Interviewer: What surface does the binder cover on this target, the N-terminal MaoC-like dehydratase domain-containing protein from an unclassified member of the Elusimicrobiota?

Designer: Mostly the exposed face of several strands, plus a glycine-rich loop. A greasy patch lies in the middle, acidic residues line one side, and the loop closes off the other. The binder is a nanobody, so three loops, CDR1 to CDR3, do most of the work. Measured binding plays no part in what follows: the structures and the effects of every edit are computed.

Interviewer: Here are the two chains, each numbered sequentially from its first residue.
Target: MTVLTPAQVLAMIPQQRPMRFIEDILEIDEEHIIGTYVWKPEDCAGYSAAGLVVPPFKLIEMSAQVGSVAWCIYQMSLRIPVEEVSQLIGFFTQLEQGVFVHPVRAGETVACQGTFDGEGYFRTNKILSRVEMQVMGGPHDGLAVFSGLISGVWVPKTRSRPRAR
Starting nanobody: QVQLQESGGGLVQPGGSLRLSCTASESKAKVFLVGWYRQISGKERELVARILLKSGYTDYSDSVKGRFTITRDNTKNTVYLQMNSLKRGDTAVYYCNAHYAYDGSLSSIWGQGTQVTVSS

Computed backbone of the complex, before any changes:
């Protein structure tokens, strides 16, 4: 079994534009992940009159892509062959203890950290992670954005059904 | 720990050009975002330009758009700020700021600053 690199994990994330909110993985191991994304004007379209504020549900989606999708791909790659991981797709299942703090605007870079602090775990095909997001750089450097407990589950990509013999 | 070394400042006439550089020291940290800031005398430090090292995505303040260009050379751990069509109002101390990840934590660090003076 081969331990996936950040680039390999990124390549396996199923979400695509306009709903891909992870561009880089700075660190990833069994105990944490740090992912980043630069928010763009098109990400904000239709939410505010100026098109400058990131919709809060997209911040939740970023946290899920980092803390449950990407990180769980990595965790599974430590346990099963990468070819088998590539046949699975992960999706968001639960959000608990979600708190929004500072809004994010177009042009801002956000980092999201996932850990198992508190109640977090990885088990077979499910992950529960504590996610914390903050703005990186610019006038709002270091401001907290969002935190919560995010869970995800992995299932086969294909919708195979048992066949009669 | 990451250390930053800035260079390239100096005295130049209006309309002239300068190129600043910011080199990160050898370290285990993953530097991912580098910005140039400036402090005009009597004012707060302000963002000039920034670049994400992996994607090359750049962002500029309105006051420098079209005149300044930020670029990277990841093989030398160096980011450059090319400053063209300089104006007297660009006179300031310019600072490099780098954000990095190390051992599960996010941090930032500032360079020492380099003086840019635009005058005849």
């Amino acid at each position: 079994m081969t331990v996936l690199t950040p680039a390999q994990v990124l390549a396996m994330i199923p979400q695509q534009r306009p709903m891909r909110f992870i561009e880089d993985i700075l660190e990833i191991d069994e105990e944490h992940i740090i992912g980043t994304y630069v928010w763009k004007p098109e990400d904000c379209a239709g939410y505010s009159a100026a098109g400058l504020v990131v919709p809060p549900f997209k911040l939740i989606e970023m946290s899920a892509q980092v803390g449950s999708v990407a990180w769980c791909i990595y965790q599974m790659s430590l346990r099963i062959p990468v070819e088998e991981v590539s046949q699975l797709i992960g999706f968001f299942t639960q959000l608990e203890q979600g708190v929004f703090v500072h809004p994010v605007r177009a042009g801002e870079t956000v980092a999201c950290q996932g850990t198992f602090d508190g109640e977090g775990y990885f088990r077979t095909n499910k992950i529960l992670s504590r996610v914390e997001m903050q703005v990186m750089g610019g006038p709002h450097d270091g401001l907290a954005v969002f935190s919560g407990l995010i869970s995800g589950v992995w299932v086969p990509k294909t919708r195979s059904r048992p066949r009669a013999r | 720990q990451v250390q930053l070394q800035e260079s390239g400042g100096g005295l130049v006439q209006p309309g002239g050009s300068l190129r600043l550089s910011c080199t990160a020291s050898e370290s285990k940290a993953k530097v991912f975002l580098v910005g140039w800031y400036r402090q005009i005398s009597g004012k707060e430090r302000e963002l000039v330009a920034r670049i994400l090292l992996k994607s090359g995505y750049t962002d500029y303040s309105d006051s420098v758009k079209g005149r300044f260009t930020i670029t990277r050379d990841n093989t030398k751990n160096t980011v450059y700020l090319q400053m063209n069509s300089l104006k007297r109002g660009d006179t300031a101390v310019y600072y490099c700021n780098a954000h990095y990840a190390y051992d599960g934590s996010l941090s930032s660090i500032w360079g020492q600053g380099t003086q840019v003076t635009v005058s005849s």
How does the starting nanobody sit on that surface?

Designer: In the model, L106 in CDR3 rests on target residues I34, Q134 and M136, while F32 and L33 in CDR1 reach L26 and M136. K30 and K54 form salt bridges with the target's D24. The backbone of CDR3 residues 102 to 104 hydrogen-bonds to target E27, and the side chains of R50 and Y37 hydrogen-bond to the backbone of target G107 and G138. This is the first reference.

Interviewer: The first step joins L52->I in CDR2 with L106->N in CDR3. What do the old residues do?

Designer: L52 packs against target V38, and L106 covers the greasy patch at I34, Q134 and M136. The pair is predicted to be strongly damaging, so the reference stays. The model gives no reliable placement for the variant, so there are no new contacts to read. Asparagine is polar where leucine met a largely nonpolar patch, which may be part of the trouble, but the two edits can't be separated here.

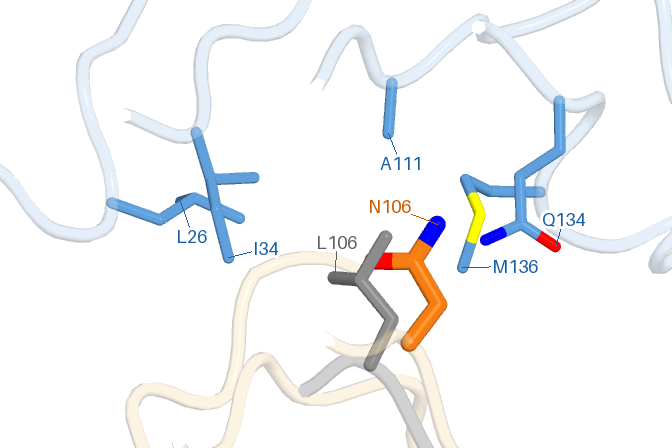
L106->N laid onto the earlier pose, with the old side chain gray, the new one orange, and target residues L26, I34, A111, Q134 and M136 blue. In every panel, a dashed line is a polar contact in that particular model; a bond that most other predictions lack is treated as absent in the text.

Interviewer: Next come A101->R and L106->V, both in CDR3.

Designer: A101 is a small residue lying against target L26 and E27, and L106 fills the same patch as before. Predicted affinity falls steeply, and the reference is unchanged. Again the modelled pose is too uncertain to interpret. Arginine is far bulkier than alanine, and valine is smaller than leucine, so either change of size could upset the fit. The step doesn't say which one matters.

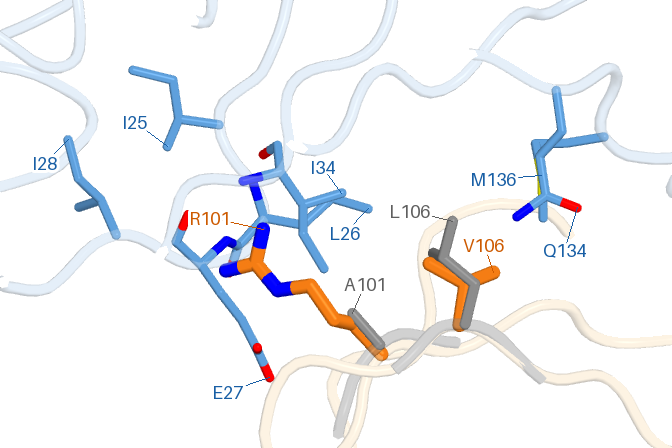
L106->V and A101->R laid onto the earlier pose, near target residues I25, L26, E27, I28, I34, Q134 and M136.

Interviewer: Now a single edit, Y102->D. What is Y102 doing in CDR3?

Designer: Its backbone hydrogen-bonds to target E27. The edit is computed to be highly unfavorable, and the reference holds. D102 keeps only a marginal contact with E27, and the backbone hydrogen bond is gone. A likely contributor is charge, since the edit sets an acid beside an acid.

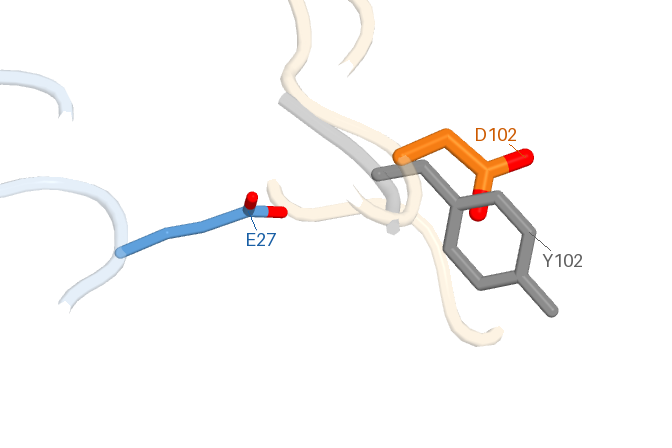
Y102->D beside target residue E27.

Interviewer: And Y102->Q, which carries no charge?

Designer: It starts from the same backbone hydrogen bond to target E27. A large predicted loss follows, and Y102 remains in the reference. This time the hydrogen bond survives, so the listed contacts don't explain the result. Charge can't be the whole story at 102 either. What both replacements lack is tyrosine's aromatic ring, which may matter in a way these contacts don't show.

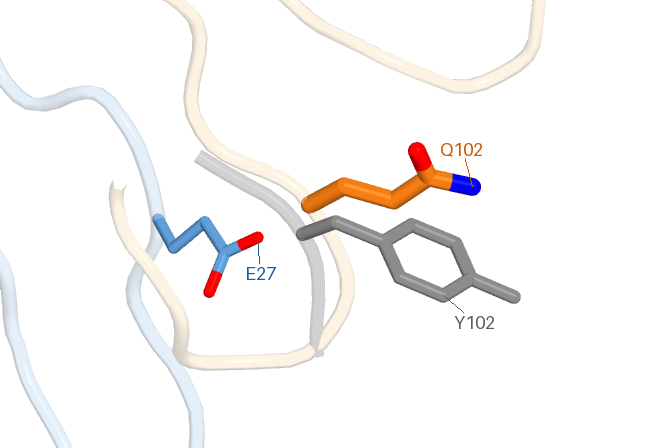
Y102->Q beside target residue E27.

Interviewer: The next step pairs L33->M in CDR1 with G104->R in CDR3.

Designer: L33 packs on target M136. G104 has no side chain to offer, but its backbone hydrogen-bonds to target E27 and Q113. Together the edits are predicted to be advantageous, a plain gain, and both enter the reference. M33 still packs on M136. R104 keeps the backbone hydrogen bonds and adds salt bridges to target D29 and E31, while also lying against E31 and H32. A positive side chain among acids is the likelier source of the gain, though no step tests it apart from M33.

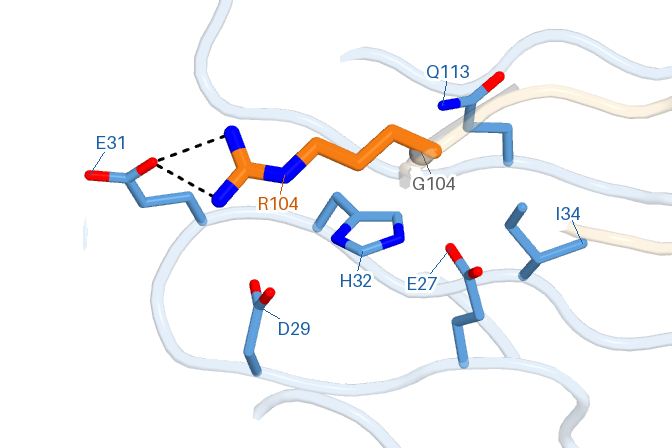
G104->R among target residues E27, D29, E31, H32, I34 and Q113.

Interviewer: With M33 and R104 in place, what about K54->Y in CDR2?

Designer: K54 packs on target D24 and forms a salt bridge with it. The swap is computed to be strongly unfavorable, so K54 stays. No dependable pose emerges for Y54. Tyrosine is neutral and can't replace the salt bridge, which is a reasonable explanation for the loss.

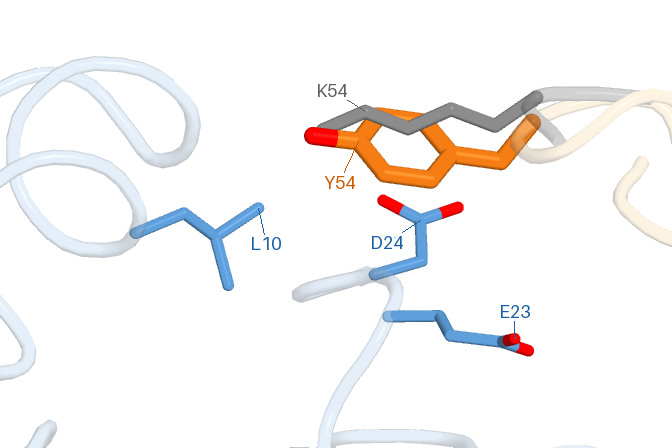
K54->Y laid onto the earlier pose, near target residues L10, E23 and D24.

Interviewer: Back to the greasy patch with L106->F. Leucine packs on target I34, Q134 and M136 there, and phenylalanine is also nonpolar.

Designer: Even so, predicted affinity drops sharply, and the reference keeps L106. The pose of F106 is not reliable enough to list contacts. Since the edit preserves greasiness, size is the more likely problem: the aromatic ring is larger than leucine's side chain and may not fit.

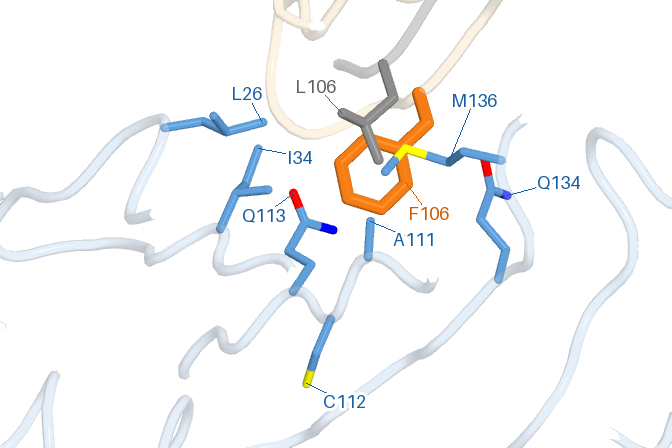
L106->F near target residues L26, I34, A111, C112, Q113, Q134 and M136.

Interviewer: Then L52->D in CDR2, a greasy residue exchanged for an acid.

Designer: In the current reference, L52 makes only a slight contact with target T109. The edit brings a large predicted gain, and D52 joins the reference. D52 packs on target V38, and nearby Y57 now packs on target K40. Yet D52 also sits close to target E23, which has the same charge and should count against it. The contacts don't really account for so large an effect.

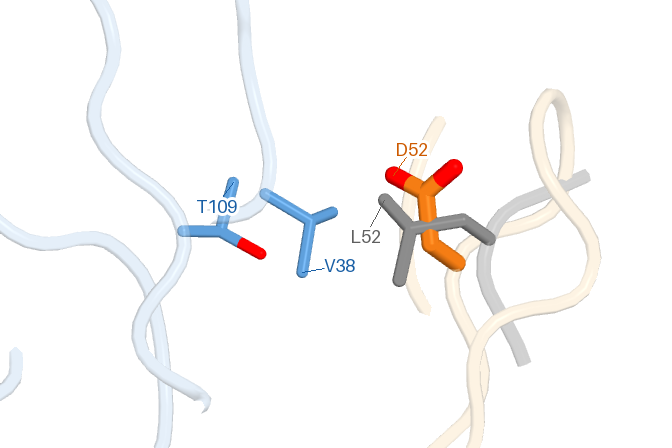
L52->D near target residues V38 and T109.

Interviewer: The following step changes M33->H in CDR1 and H99->Y in CDR3.

Designer: M33 packs on target M136. H99 packs on M136 and D141 and hydrogen-bonds to D141. The double edit is predicted to be damaging, to a moderate degree, and isn't carried forward. H33 shifts to target G137, whereas Y99 keeps the old contacts of H99 and adds G137. F32 and L106 also pick up contacts, with target T109 and A111. More contact doesn't mean a better prediction here. Losing M33's greasy contact with M136 may hurt, but the edits are not tested apart.

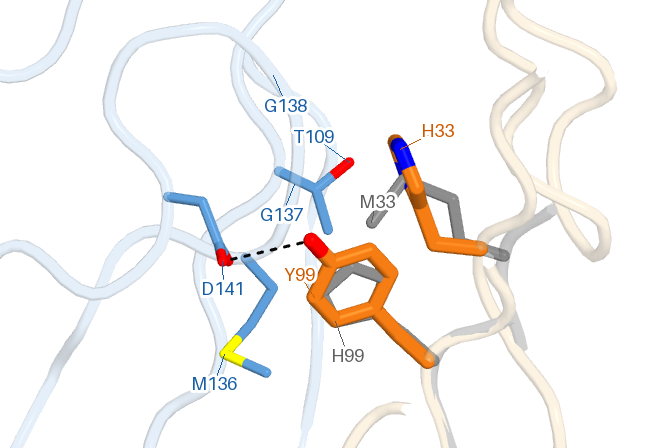
H99->Y and M33->H near target residues T109, M136, G137, G138 and D141.

Interviewer: Y57->L in CDR2 comes with L106->W in CDR3. What is at stake?

Designer: Y57 packs on target V38, K40 and G107, and L106 on I34, Q113 and M136. The combination is computed to be very unfavorable, leaving the reference as it is. L57 has no steady contact with the target. W106 still covers I34 and reaches A111, Q113 and Q134, but loses M136. Farther along CDR3, the backbone hydrogen bond from Y102 to E27 and the salt bridge from R104 to D29 disappear. The bulk of tryptophan may disturb the loop, though the loss of Y57 could weigh just as much.

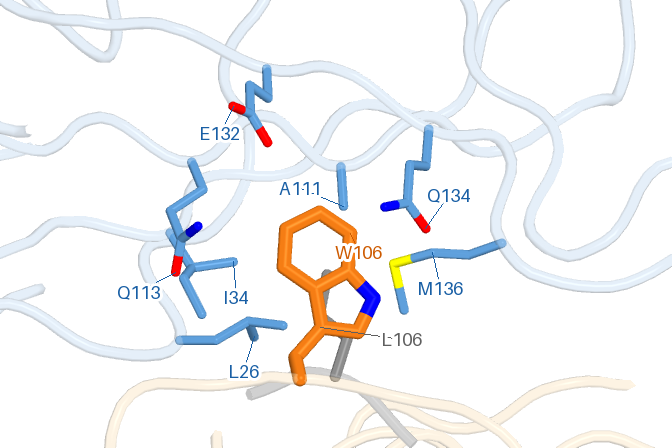
L106->W near target residues L26, I34, A111, Q113, E132, Q134 and M136.

Interviewer: K30->R in CDR1 keeps the positive charge. Does it change anything?

Designer: K30 forms a salt bridge with target D24 and packs on L26. The edit is predicted to be tolerated, with affinity about level, so the reference keeps lysine. R30 holds both contacts and adds a side-chain hydrogen bond to the backbone of target I25. Retaining the charge probably explains the tolerance, and the extra hydrogen bond brings no clear predicted benefit.

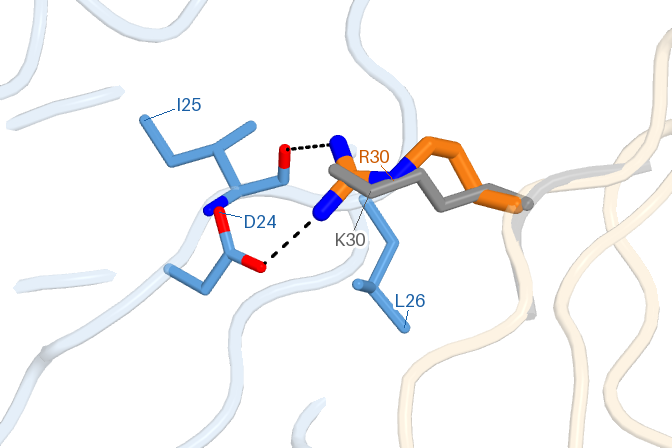
K30->R near target residues D24, I25 and L26.

Interviewer: Now K54->D in CDR2 with R104->K in CDR3.

Designer: K54 has its salt bridge with target D24, and R104 has salt bridges with D29 and E31. A severe predicted loss results, and neither edit is kept. The variant has no trustworthy pose. Putting an acid at 54 opposite D24 would replace attraction with repulsion, a plausible main cause. The effect of lysine at 104 stays unknown, because it is never separated from that change.

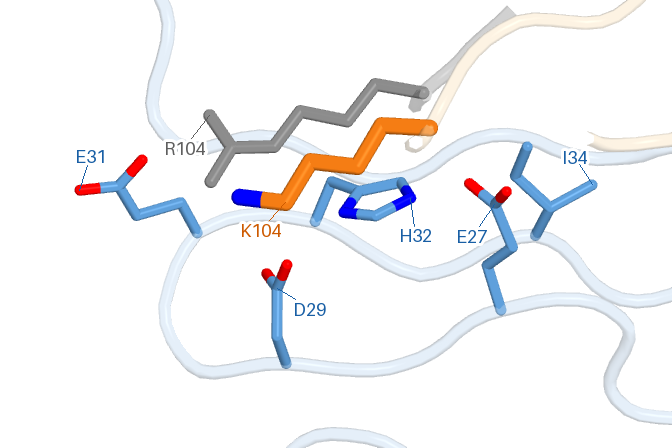
R104->K laid onto the earlier pose, near target residues E27, D29, E31, H32 and I34.

Interviewer: S55->D in CDR2 joins A101->S in CDR3. Both look modest in size.

Designer: S55 lies at the margin, just reaching target E23 and V38, and A101 packs on L26 and E27. Predicted affinity nonetheless falls a long way, and the reference stands. The modelled placement is again unreliable. A negative charge near E23 is one possible culprit, but D52 sits near that same glutamate in the reference, so the inference is weak. The share due to S101 is unknown.

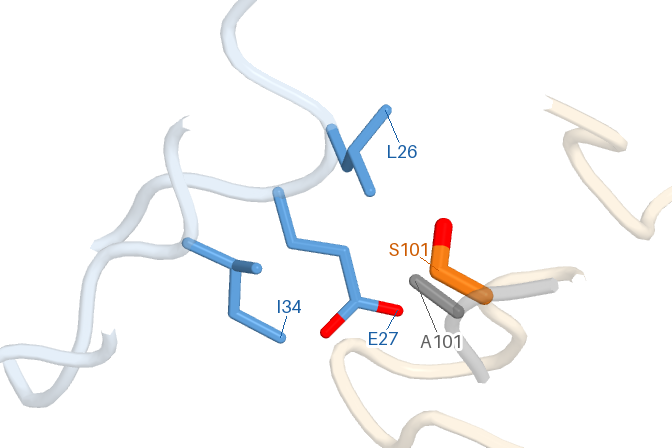
A101->S laid onto the earlier pose, near target residues L26, E27 and I34.

Interviewer: Next, Y57->V and H99->N together.

Designer: Y57 packs on target V38, K40 and G107. H99 packs on M136 and D141, with a hydrogen bond to D141. The pair is computed to be unfavorable, a plain rather than drastic loss, and the reference doesn't move. V57 keeps only V38. N99 keeps M136 and the hydrogen bond to D141. M33, Y37 and L106 gain contacts with target T109, G138 and A111, while Y102 loses its backbone hydrogen bond to E27. Valine's smaller side chain covers less of the target, which may contribute, but the effect of N99 can't be isolated.

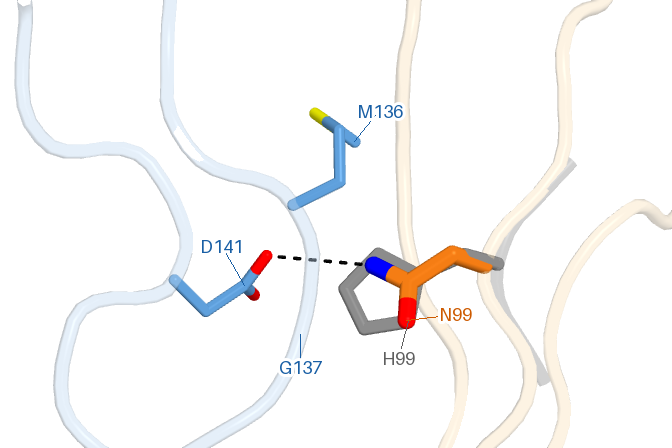
H99->N near target residues M136, G137 and D141.

Interviewer: F32->Y in CDR1 adds only a hydroxyl group. What does F32 touch?

Designer: Target L26, T36 and M136. Despite the small chemical change, a large loss is predicted, and F32 stays in the reference. Y32 still packs on L26 and M136 but no longer on T36. Elsewhere, R104 loses its salt bridge with D29 and L106 its contact with Q113, while M33 gains T109 and H99 gains G137. The likely reason is polarity, as the hydroxyl is poorly suited to a mostly greasy contact.

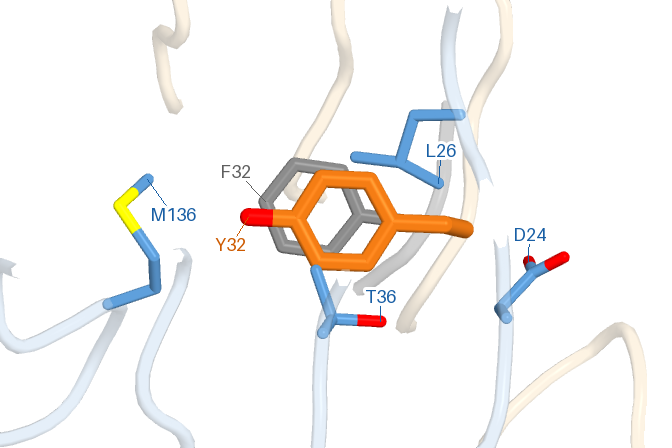
F32->Y near target residues D24, L26, T36 and M136.

Interviewer: H99->A, on its own this time, removes most of a side chain that packs on target M136 and D141 and hydrogen-bonds to D141.

Designer: It is predicted to be advantageous, a plain gain, and A99 enters the reference. A99 touches only M136. M33 gains T109, and Y37 now packs on target G138 and P139 in place of its hydrogen bond to the G138 backbone. A101 loses E27, and so does the backbone of Y102. On balance the contacts don't explain the gain. The smaller side chain may let its neighbors settle closer to the loop.

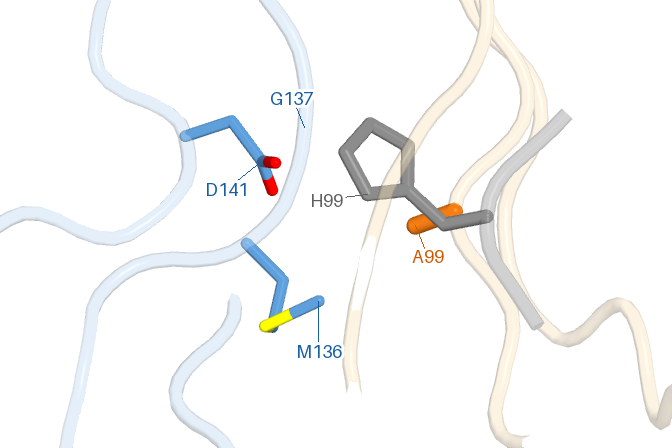
H99->A near target residues M136, G137 and D141.

Interviewer: And L106->W alone, against this updated reference?

Designer: L106 now packs on target I34, A111, Q134 and M136. The edit is computed to be strongly unfavorable, and L106 remains. W106 keeps all of those contacts, adds Q113 and gains a hydrogen bond to Q134, while S55 loses its contact with E23. The contact list looks richer, so it doesn't explain the loss. Excess bulk is the likeliest reason, in keeping with L106->F.

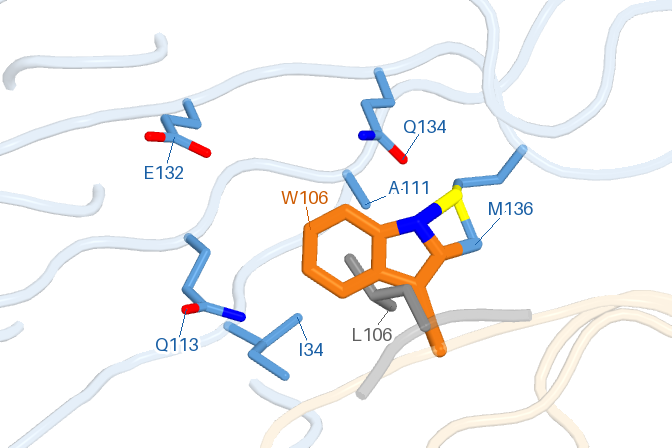
L106->W near target residues I34, A111, Q113, E132, Q134 and M136.

Interviewer: So which design stands as the best?

Designer: The one carrying L33->M, G104->R, L52->D and H99->A. It is predicted to bind far better than the starting nanobody, with a confident modelled interface.
Best design: QVQLQESGGGLVQPGGSLRLSCTASESKAKVFMVGWYRQISGKERELVARIDLKSGYTDYSDSVKGRFTITRDNTKNTVYLQMNSLKRGDTAVYYCNAAYAYDRSLSSIWGQGTQVTVSS

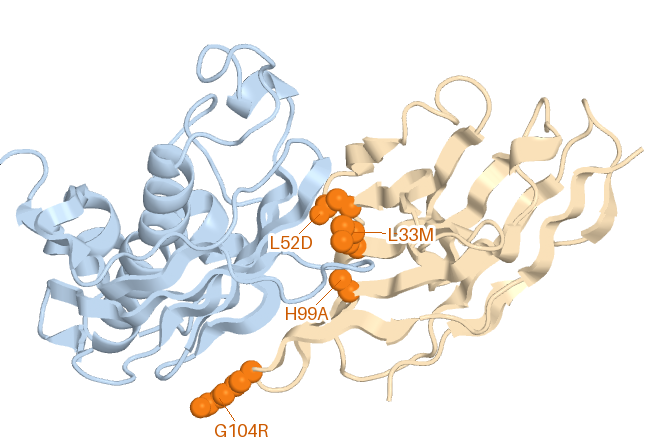
The whole complex, with the target pale blue, the nanobody pale orange, and the side chains that differ from the start shown as orange spheres.

Interviewer: What does this target want from a binder?

Designer: The predictions favor a snug greasy center with positive charge beside the acids. At 106, leucine suits the patch formed by target I34, A111, Q134 and M136. Phenylalanine and tryptophan each fail alone in the predictions, while asparagine and valine fail only in pairs. At 32, phenylalanine is favored over tyrosine against L26 and its neighbors.

On the acidic side, the predictions favor lysine at 54 facing D24. Position 30 accepts lysine or arginine. Arginine at 104 fits well between D29 and E31, though its gain arrives together with M33. Tyrosine at 102 is worth keeping, since neither aspartate nor glutamine replaces it, even if its visible contact doesn't say why.

Near the glycine-rich loop, a small alanine at 99 is favored over histidine. Aspartate at 52 is strongly favored for reasons the contacts leave open, so it is no license to add acids nearby. Tyrosine at 57 and alanine at 101 look best left alone, but their replacements are tried only alongside other edits. Above all, the predictions advise against oversized or polar side chains in the greasy center, against giving up the charge at 54, and against judging an edit by how many contacts it makes.